The target is a bacteriocin immunity protein.

Target sequence: MKKTEEINQIIVELYDLILNKEVKERERVSLIEAKNKLEKQEYFPRVMKDLEYQLRPLAIKSQLTPPVAAFYLKISTIGRFEQELGRGLASTPIAFGPFFQ

Starting nanobody, numbered sequentially along the chain: AVQLQASGGGFVQPGGSLRLSCAASGFTFDGYLSGWFRQAPGKEREFVSSILSVVGLTNYADSVKGRFTISRDNSKNTVYLQMNSLRAEDTATYYCAKRILGTGSYEYQYWGQGTQVTVSS

Here is the predicted structure of the unmutated complex.
């Protein structure tokens, strides 16, 4: 499991952002929904894709708060990578891991 | 006052096992990580393992994966580190710590005094 550890680290980051006072309420609602789906053990790549989709309008308009913007970039990479891994290909490493220890 | 007390260290032969405990008192936060760190003489402190308070999600340093297991007993407000297949390089003072989530910081804010683990033939 490196994938399981990455999922765990993403959930830790979701809790961090949800509790962060600087995060906008529009962002927090989407983050909480993703956290709840992951706690119900919904399929991780689908949850990340849905979250990316919900945040994308803010991202396109450069309206994400800085911590959420950094997270958005990570989940955009994870979702694409997990999608290709589900088809049997994984060629690009994800470099998120250690800073959420 | 918050107090973290690490215990369970000792002397053990290579390949042996130890279980560390970290009992917390005065700690009432809802969202936090509990972590184990270690520091050998002349080295920087390094991350060993962590567990998320709410749902029990774990992380491990590469050097201990498959050998160490972190766990929690909520009724005792205690976190454990089961250390199996111990090696000489695991020799260190082991510290437990807690990191409060939502502060914008990745630093652990509360630290125990540490317990010595010595692995030698």
């Amino acid at each position: 499991m490196k994938k399981t550890e990455e999922i765990n680290q993403i959930i830790v980051e979701l809790y961090d952002l949800i509790l962060n006072k600087e995060v906008k309420e529009r962002e927090r609602v989407s983050l909480i929904e993703a956290k709840n789906k992951l706690e119900k053990q919904e399929y991780f790549p689908r949850v990340m894709k849905d979250l990316e989709y919900q945040l994308r309008p803010l991202a396109i308009k450069s309206q994400l708060t800085p911590p959420v913007a950094a997270f958005y970039l990570k989940i955009s990479t994870i979702g694409r990578f997990e999608q290709e891994l589900g088809r049997g290909l994984a060629s690009t490493p994800i470099a998120f891991g250690p800073f959420f220890q | 006052a918050v107090q973290l007390q690490a215990s369970g260290g000792g002397f053990v032969q290579p390949g042996g096992s130890l279980r560390l405990s970290c009992a917390a008192s005065g700690f009432t936060f809802d969202g936090y990580l509990s972590g184990w760190f270690r520091q050998a003489p002349g080295k920087e402190r390094e991350f060993v393992s962590s567990i998320l308070s709410v749902v029990g999600l774990t992380n491990y340093a590469d050097s201990v994966k498959g050998r160490f297991t972190i766990s929690r007993d909520n009724s005792k407000n205690t976190v454990y580190l089961q250390m199996n297949s111990l090696r000489a390089e695991d020799t260190a003072t082991y510290y437990c710590a807690k990191r409060i989530l939502g502060t914008g910081s990745y630093e652990y804010q509360y630290w125990g005094q540490g317990t010595q683990v010595t692995v030698s033939s």

All structures and binding effects described here are computed, and none has been measured.

Trial 1 makes the replacement L101F in the binder's CDR3, where the leucine rests against target D16. The variant ranks lower than the starting design, which remains the template. It has no reliable pose, so the idea that an aromatic ring fits poorly here is only an inference.

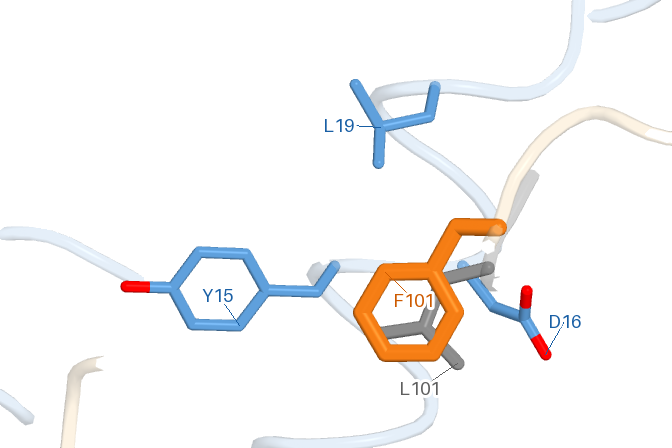
L101F overlaid on the template's pose, with the old side chain gray, the new one orange, and target Y15, D16 and L19 blue. Each close-up shows one of several predicted models, with close polar atoms joined by dashes; a bond that most other predictions lack is treated as absent in the text.

Trial 2 combines L33Y/L57F/N59Y. In CDR1, L33 contacts target V12; in CDR2, L57 lies against target N8 and I11, while N59 only grazes target E5, N8 and Q9. Predicted affinity is lower, and the binder's placement is uncertain. Three aromatic rings may crowd the target helix, but their effects cannot be separated.

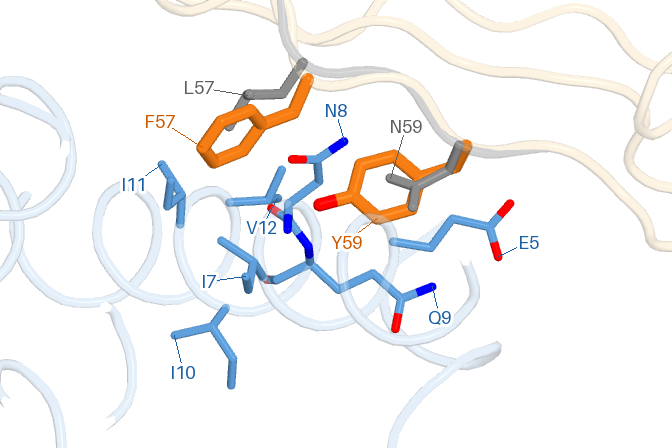
L57F and N59Y on the template's pose, beside target E5 and I7 through V12.

Trial 3 tests L57N/G102P/Y108W. L57 touches target N8 and I11, and in CDR3 the G102 backbone hydrogen-bonds to target D16, while Y108 contacts target Q101 and hydrogen-bonds to its backbone. The combination scores below the template. No dependable pose emerges, though lost nonpolar contact or a loop constrained by proline could contribute.

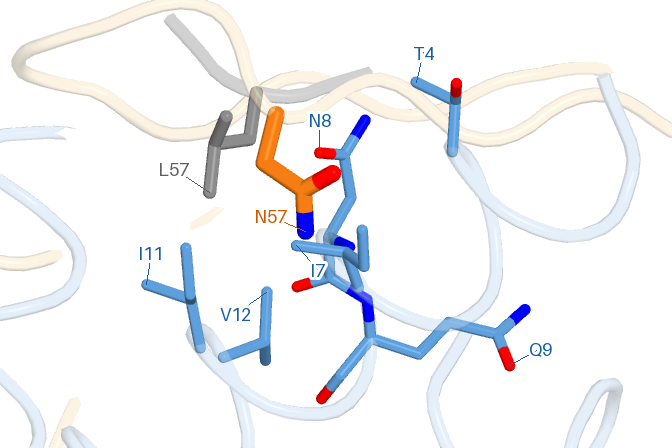
L57N superimposed on the template's pose, with target T4, I7, N8, Q9, I11 and V12.

Trial 4 returns to the leucine against target D16 with L101I, which is predicted to impair binding. The new contacts cannot be assigned with confidence. Since isoleucine and phenylalanine are both hydrophobic, this position probably depends on leucine's particular shape.

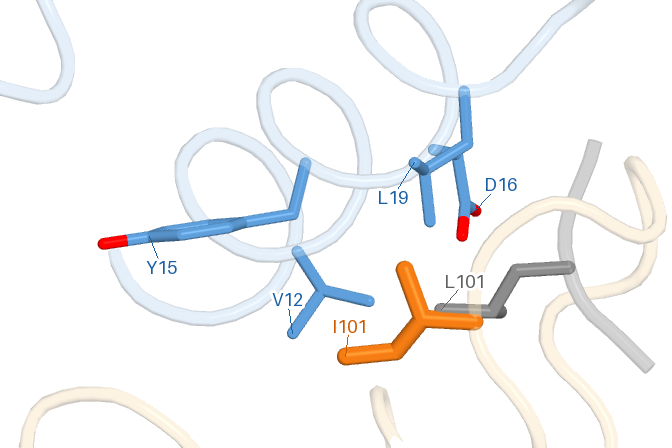
L101I near target V12, Y15, D16 and L19.

Trial 5 introduces T58D in CDR2, where the threonine's backbone hydrogen-bonds to target N8. The variant ranks higher and becomes the template. D58 makes only glancing contact with target N8, so the contacts do not explain the gain.

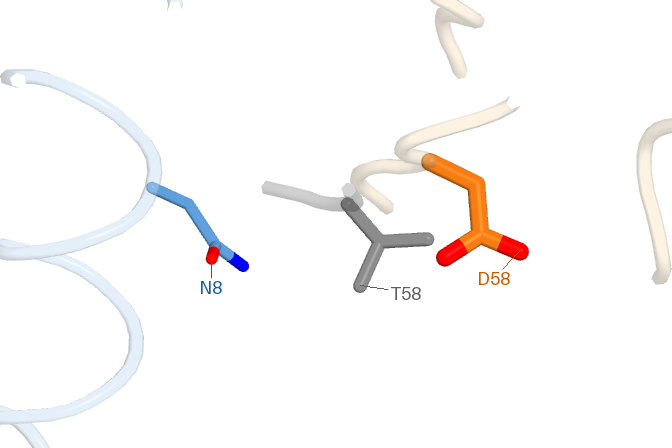
T58D beside target N8.

Trial 6 makes V54I/V55N in CDR2, where both valines of the current template lean on target Y15. Predicted affinity is higher, and both replacements carry forward. I54 stays against target Y15, while N55 hydrogen-bonds to target E39. A larger aliphatic group suits an aromatic ring and an amide can donate to a carboxylate, so either change may help.

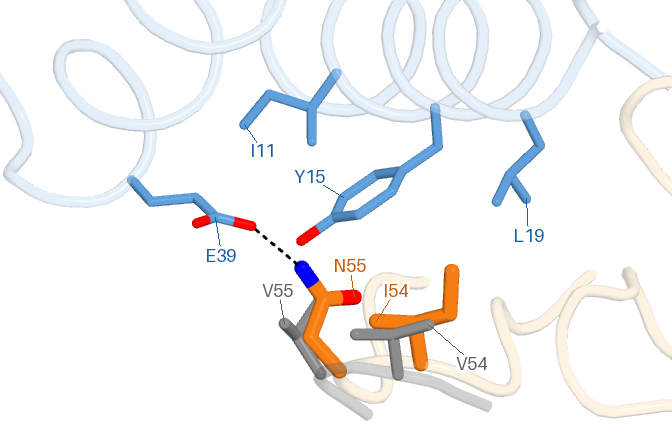
V54I and V55N with target I11, Y15, L19 and E39.

Trial 7 restores threonine with D58T, in a template where the D58 backbone now hydrogen-bonds to target N8. It scores above the template and is kept, leaving only V54I/V55N relative to the start. T58 retains that bond, but the pose shifts: framework K65 gains contact with target M1, binder F47 and Y108 stop resting on target Q101, and binder Y106 leaves target F99. Because the opposite replacement ranks higher in trial 5, the preference here may depend on neighboring residues and the pose.

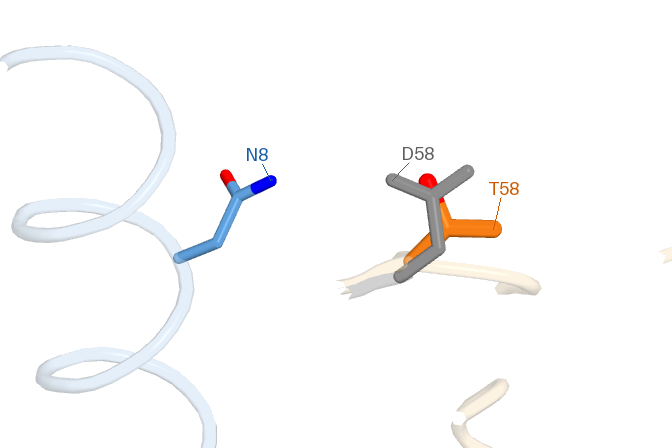
D58T beside target N8.

Trial 8 places G102Y at the glycine whose backbone bonds to target D16. Predicted affinity is far lower, and no trustworthy pose results. Glycine permits close approach and unusual backbone angles, either of which a tyrosine might prevent.

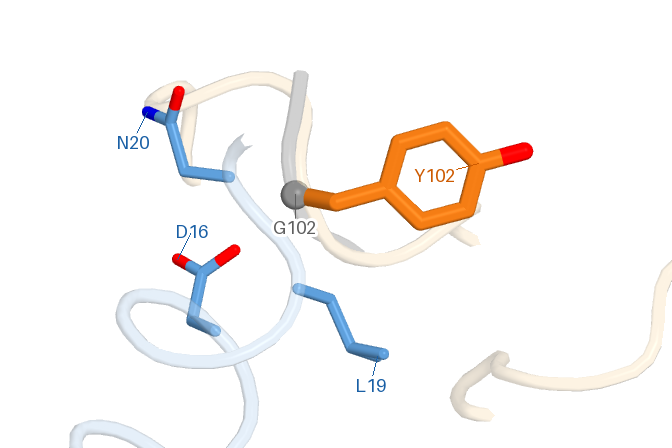
G102Y laid over the template's pose, near target D16, L19 and N20.

Trial 9 alters CDR2 with I54L/N55E/L57F. In the template, I54 contacts target Y15, N55 bonds to target E39, and L57 sits against target N8 and I11. The variant ranks far lower. L54 and E55 both touch target Y15, F57 adds target E39 to the leucine's contacts, and the binder shifts so that its K65 no longer rests against target E5. E55 also brings a negative charge close to target E39. Repulsion is a plausible cause, although this trial does not isolate it.

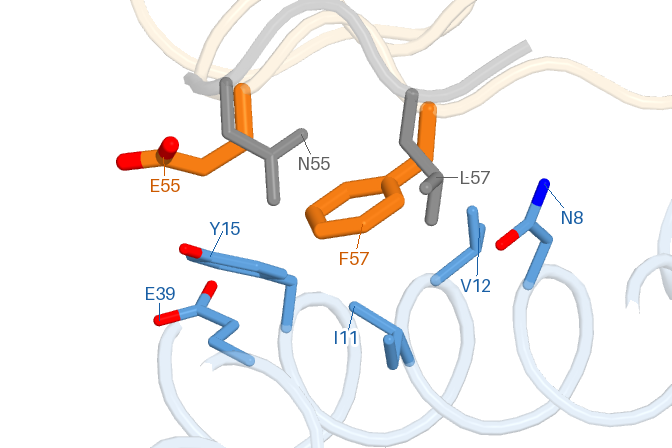
L57F and N55E among target N8, I11, V12, Y15 and E39.

Trial 10 tries N59E, where the asparagine skims target E5, N8, Q9 and V12. The replacement is predicted to impair binding. E59 contacts and hydrogen-bonds to target Q9, but the pose moves. Backbone hydrogen bonds from binder T58 to target N8 and from framework Y60 to target E5 disappear, as does the contact of binder K65 with target M1. The new bond apparently fails to make up for these losses.

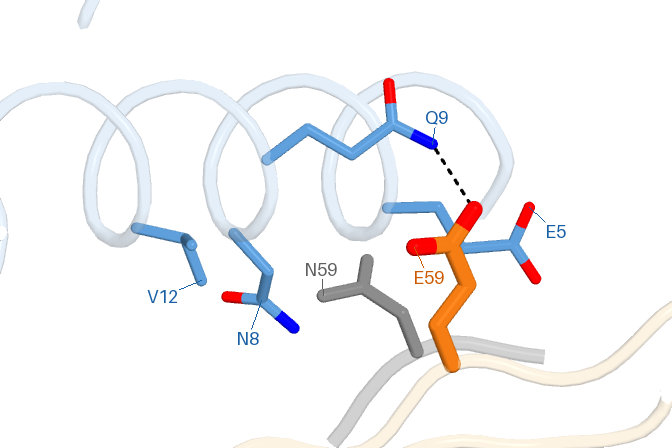
N59E with target E5, N8, Q9 and V12.

Trial 11 applies L57S to the leucine lying on target N8 and I11. It scores far below the template. S57 still reaches target N8 but loses I11. In the shifted pose, binder L52 gains contact with target V12, while binder Y60 loses its bond to target E5 and K65 its contact with target M1. Serine is probably too short and polar to cover the target's hydrophobic I11.

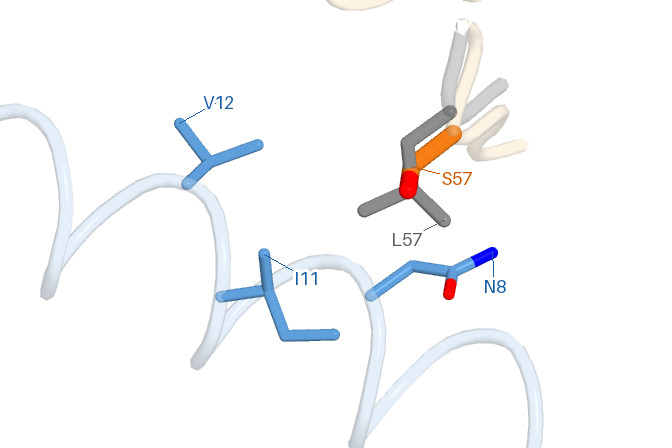
L57S next to target N8, I11 and V12.

Trial 12 tests G102R, again at the backbone hydrogen bond to target D16. The variant ranks far lower and cannot be placed reliably. Arginine could in principle pair with aspartate, so the result suggests that room or loop shape matters more here than complementary charge.

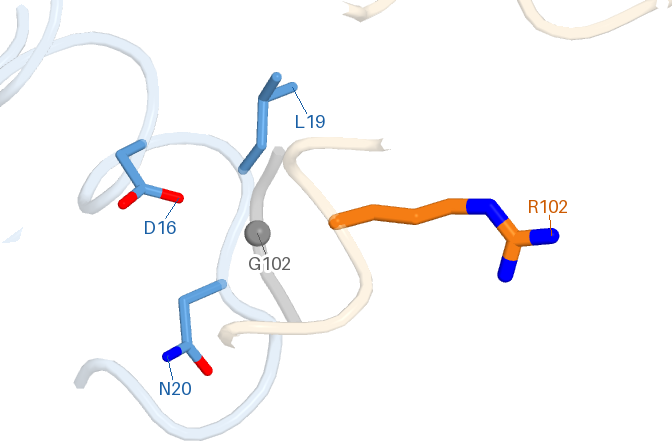
G102R overlaid on the template's pose, with target D16, L19 and N20.

Trial 13 gives the same glycine, bonded to target D16, a shorter acidic side chain through G102D. Predicted affinity is much lower, and the pose is again unresolved. Repulsion from target D16 may contribute, but the similar results with neutral and positive side chains point to the loss of glycine itself.

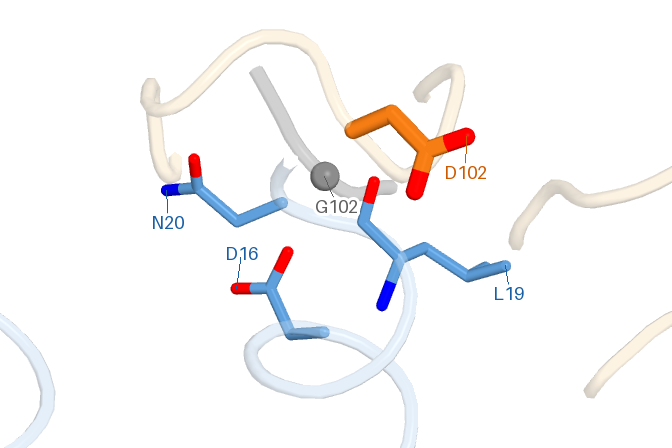
G102D on the template's pose, alongside target D16, L19 and N20.

Trial 14 combines G31S/I54L/N55T. G31 in CDR1 just brushes target L19, I54 rests on target Y15, and N55 hydrogen-bonds to target E39. The set is predicted to improve binding and becomes the template. S31 remains at the edge of target L19, while L54 and T55 both lie against target Y15, without the bond to E39. A better fit around the tyrosine may be responsible, though no single replacement can be credited. L54 also appears in trial 9, which suggests that N55E or L57F drives the drop there.

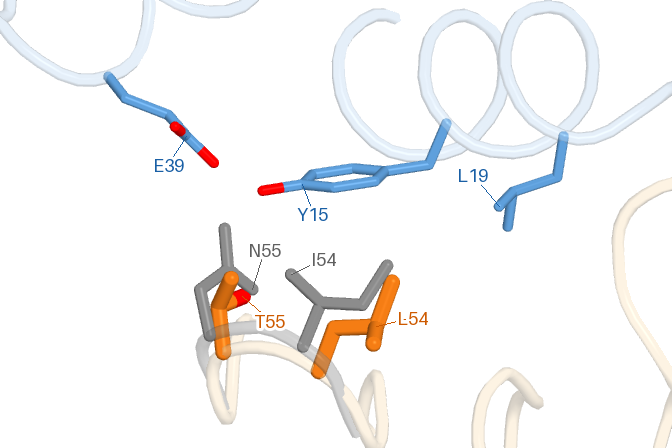
I54L and N55T with target Y15, L19 and E39.

Trial 15 makes N59D/G102A/Y108W. In this template, N59 sits against target N8, the G102 backbone bonds to target D16, and Y108 has no consistent partner on the target. The variant scores far below the template, with no credible pose. This fits a need for glycine at 102, but the other two replacements prevent a verdict on alanine alone.

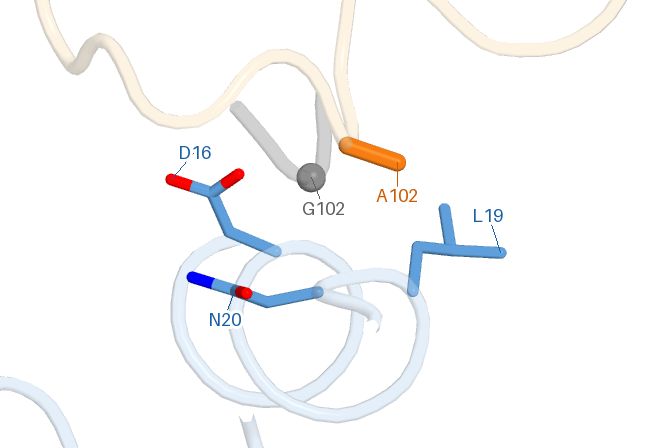
G102A superimposed on the template's pose, near target D16, L19 and N20.

Trial 16 applies T55I to the threonine against target Y15. The variant ranks lower, so T55 stays. I55 still contacts target Y15, and binder L52 gains contact with target V12, which leaves the decline unexplained by contacts. With target E39 nearby, a small, uncharged polar residue may suit this position better than a hydrophobic one.

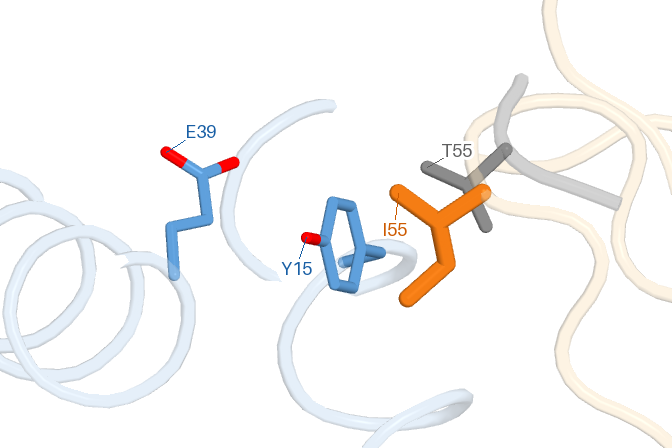
T55I beside target Y15 and E39.

The best design overall is the one from trial 14, which differs from the start by G31S/V54L/V55T. It ranks far higher than the starting design, and its interface is predicted with confidence.

Final sequence: AVQLQASGGGFVQPGGSLRLSCAASGFTFDSYLSGWFRQAPGKEREFVSSILSLTGLTNYADSVKGRFTISRDNSKNTVYLQMNSLRAEDTATYYCAKRILGTGSYEYQYWGQGTQVTVSS

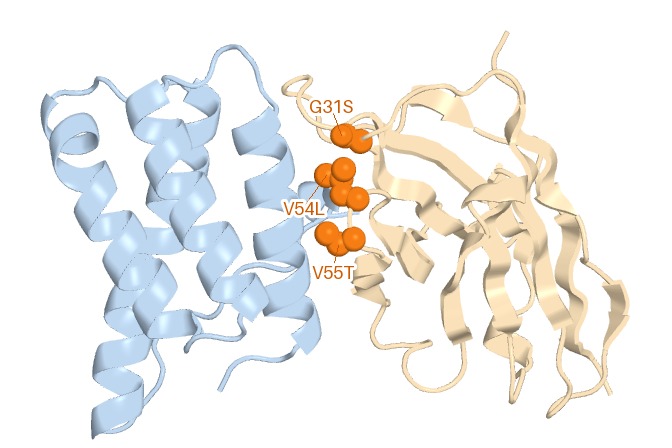
The whole final complex, with the target pale blue, the binder pale orange, and the side chains that differ from the start as orange spheres.

The predictions favor a binder that lays aliphatic side chains along the target helix running from E5 to L19. Binder L33 covers target V12, L57 covers target N8 and I11, and L101 covers target D16 and L19, while binder L52, L54 and T55 gather around target Y15. Single replacements support leucine at 57 and 101. Position 55 appears to prefer a small, neutral polar residue such as threonine or asparagine, although both enter alongside other changes.

Polar contacts flank this hydrophobic strip. At one end, the backbones of binder T58 and Y60 bond to target N8 and E5 respectively, binder N59 rests on target N8, and binder K65 forms a salt bridge with target E5. Toward the other end, binder Y106 hydrogen-bonds to target E13, and target D16 receives both a salt bridge from binder R99 and a backbone hydrogen bond from binder G102.

The clearest predicted preference is to keep glycine at binder position 102. The predictions also disfavor shrinking L57 to serine, reshaping L101, placing isoleucine at 55, and adding glutamate at 59 at the expense of existing backbone bonds. With less certainty, since the evidence comes from combined replacements, they argue against an aromatic ring at 57 and an acidic residue at 55 beside target E39.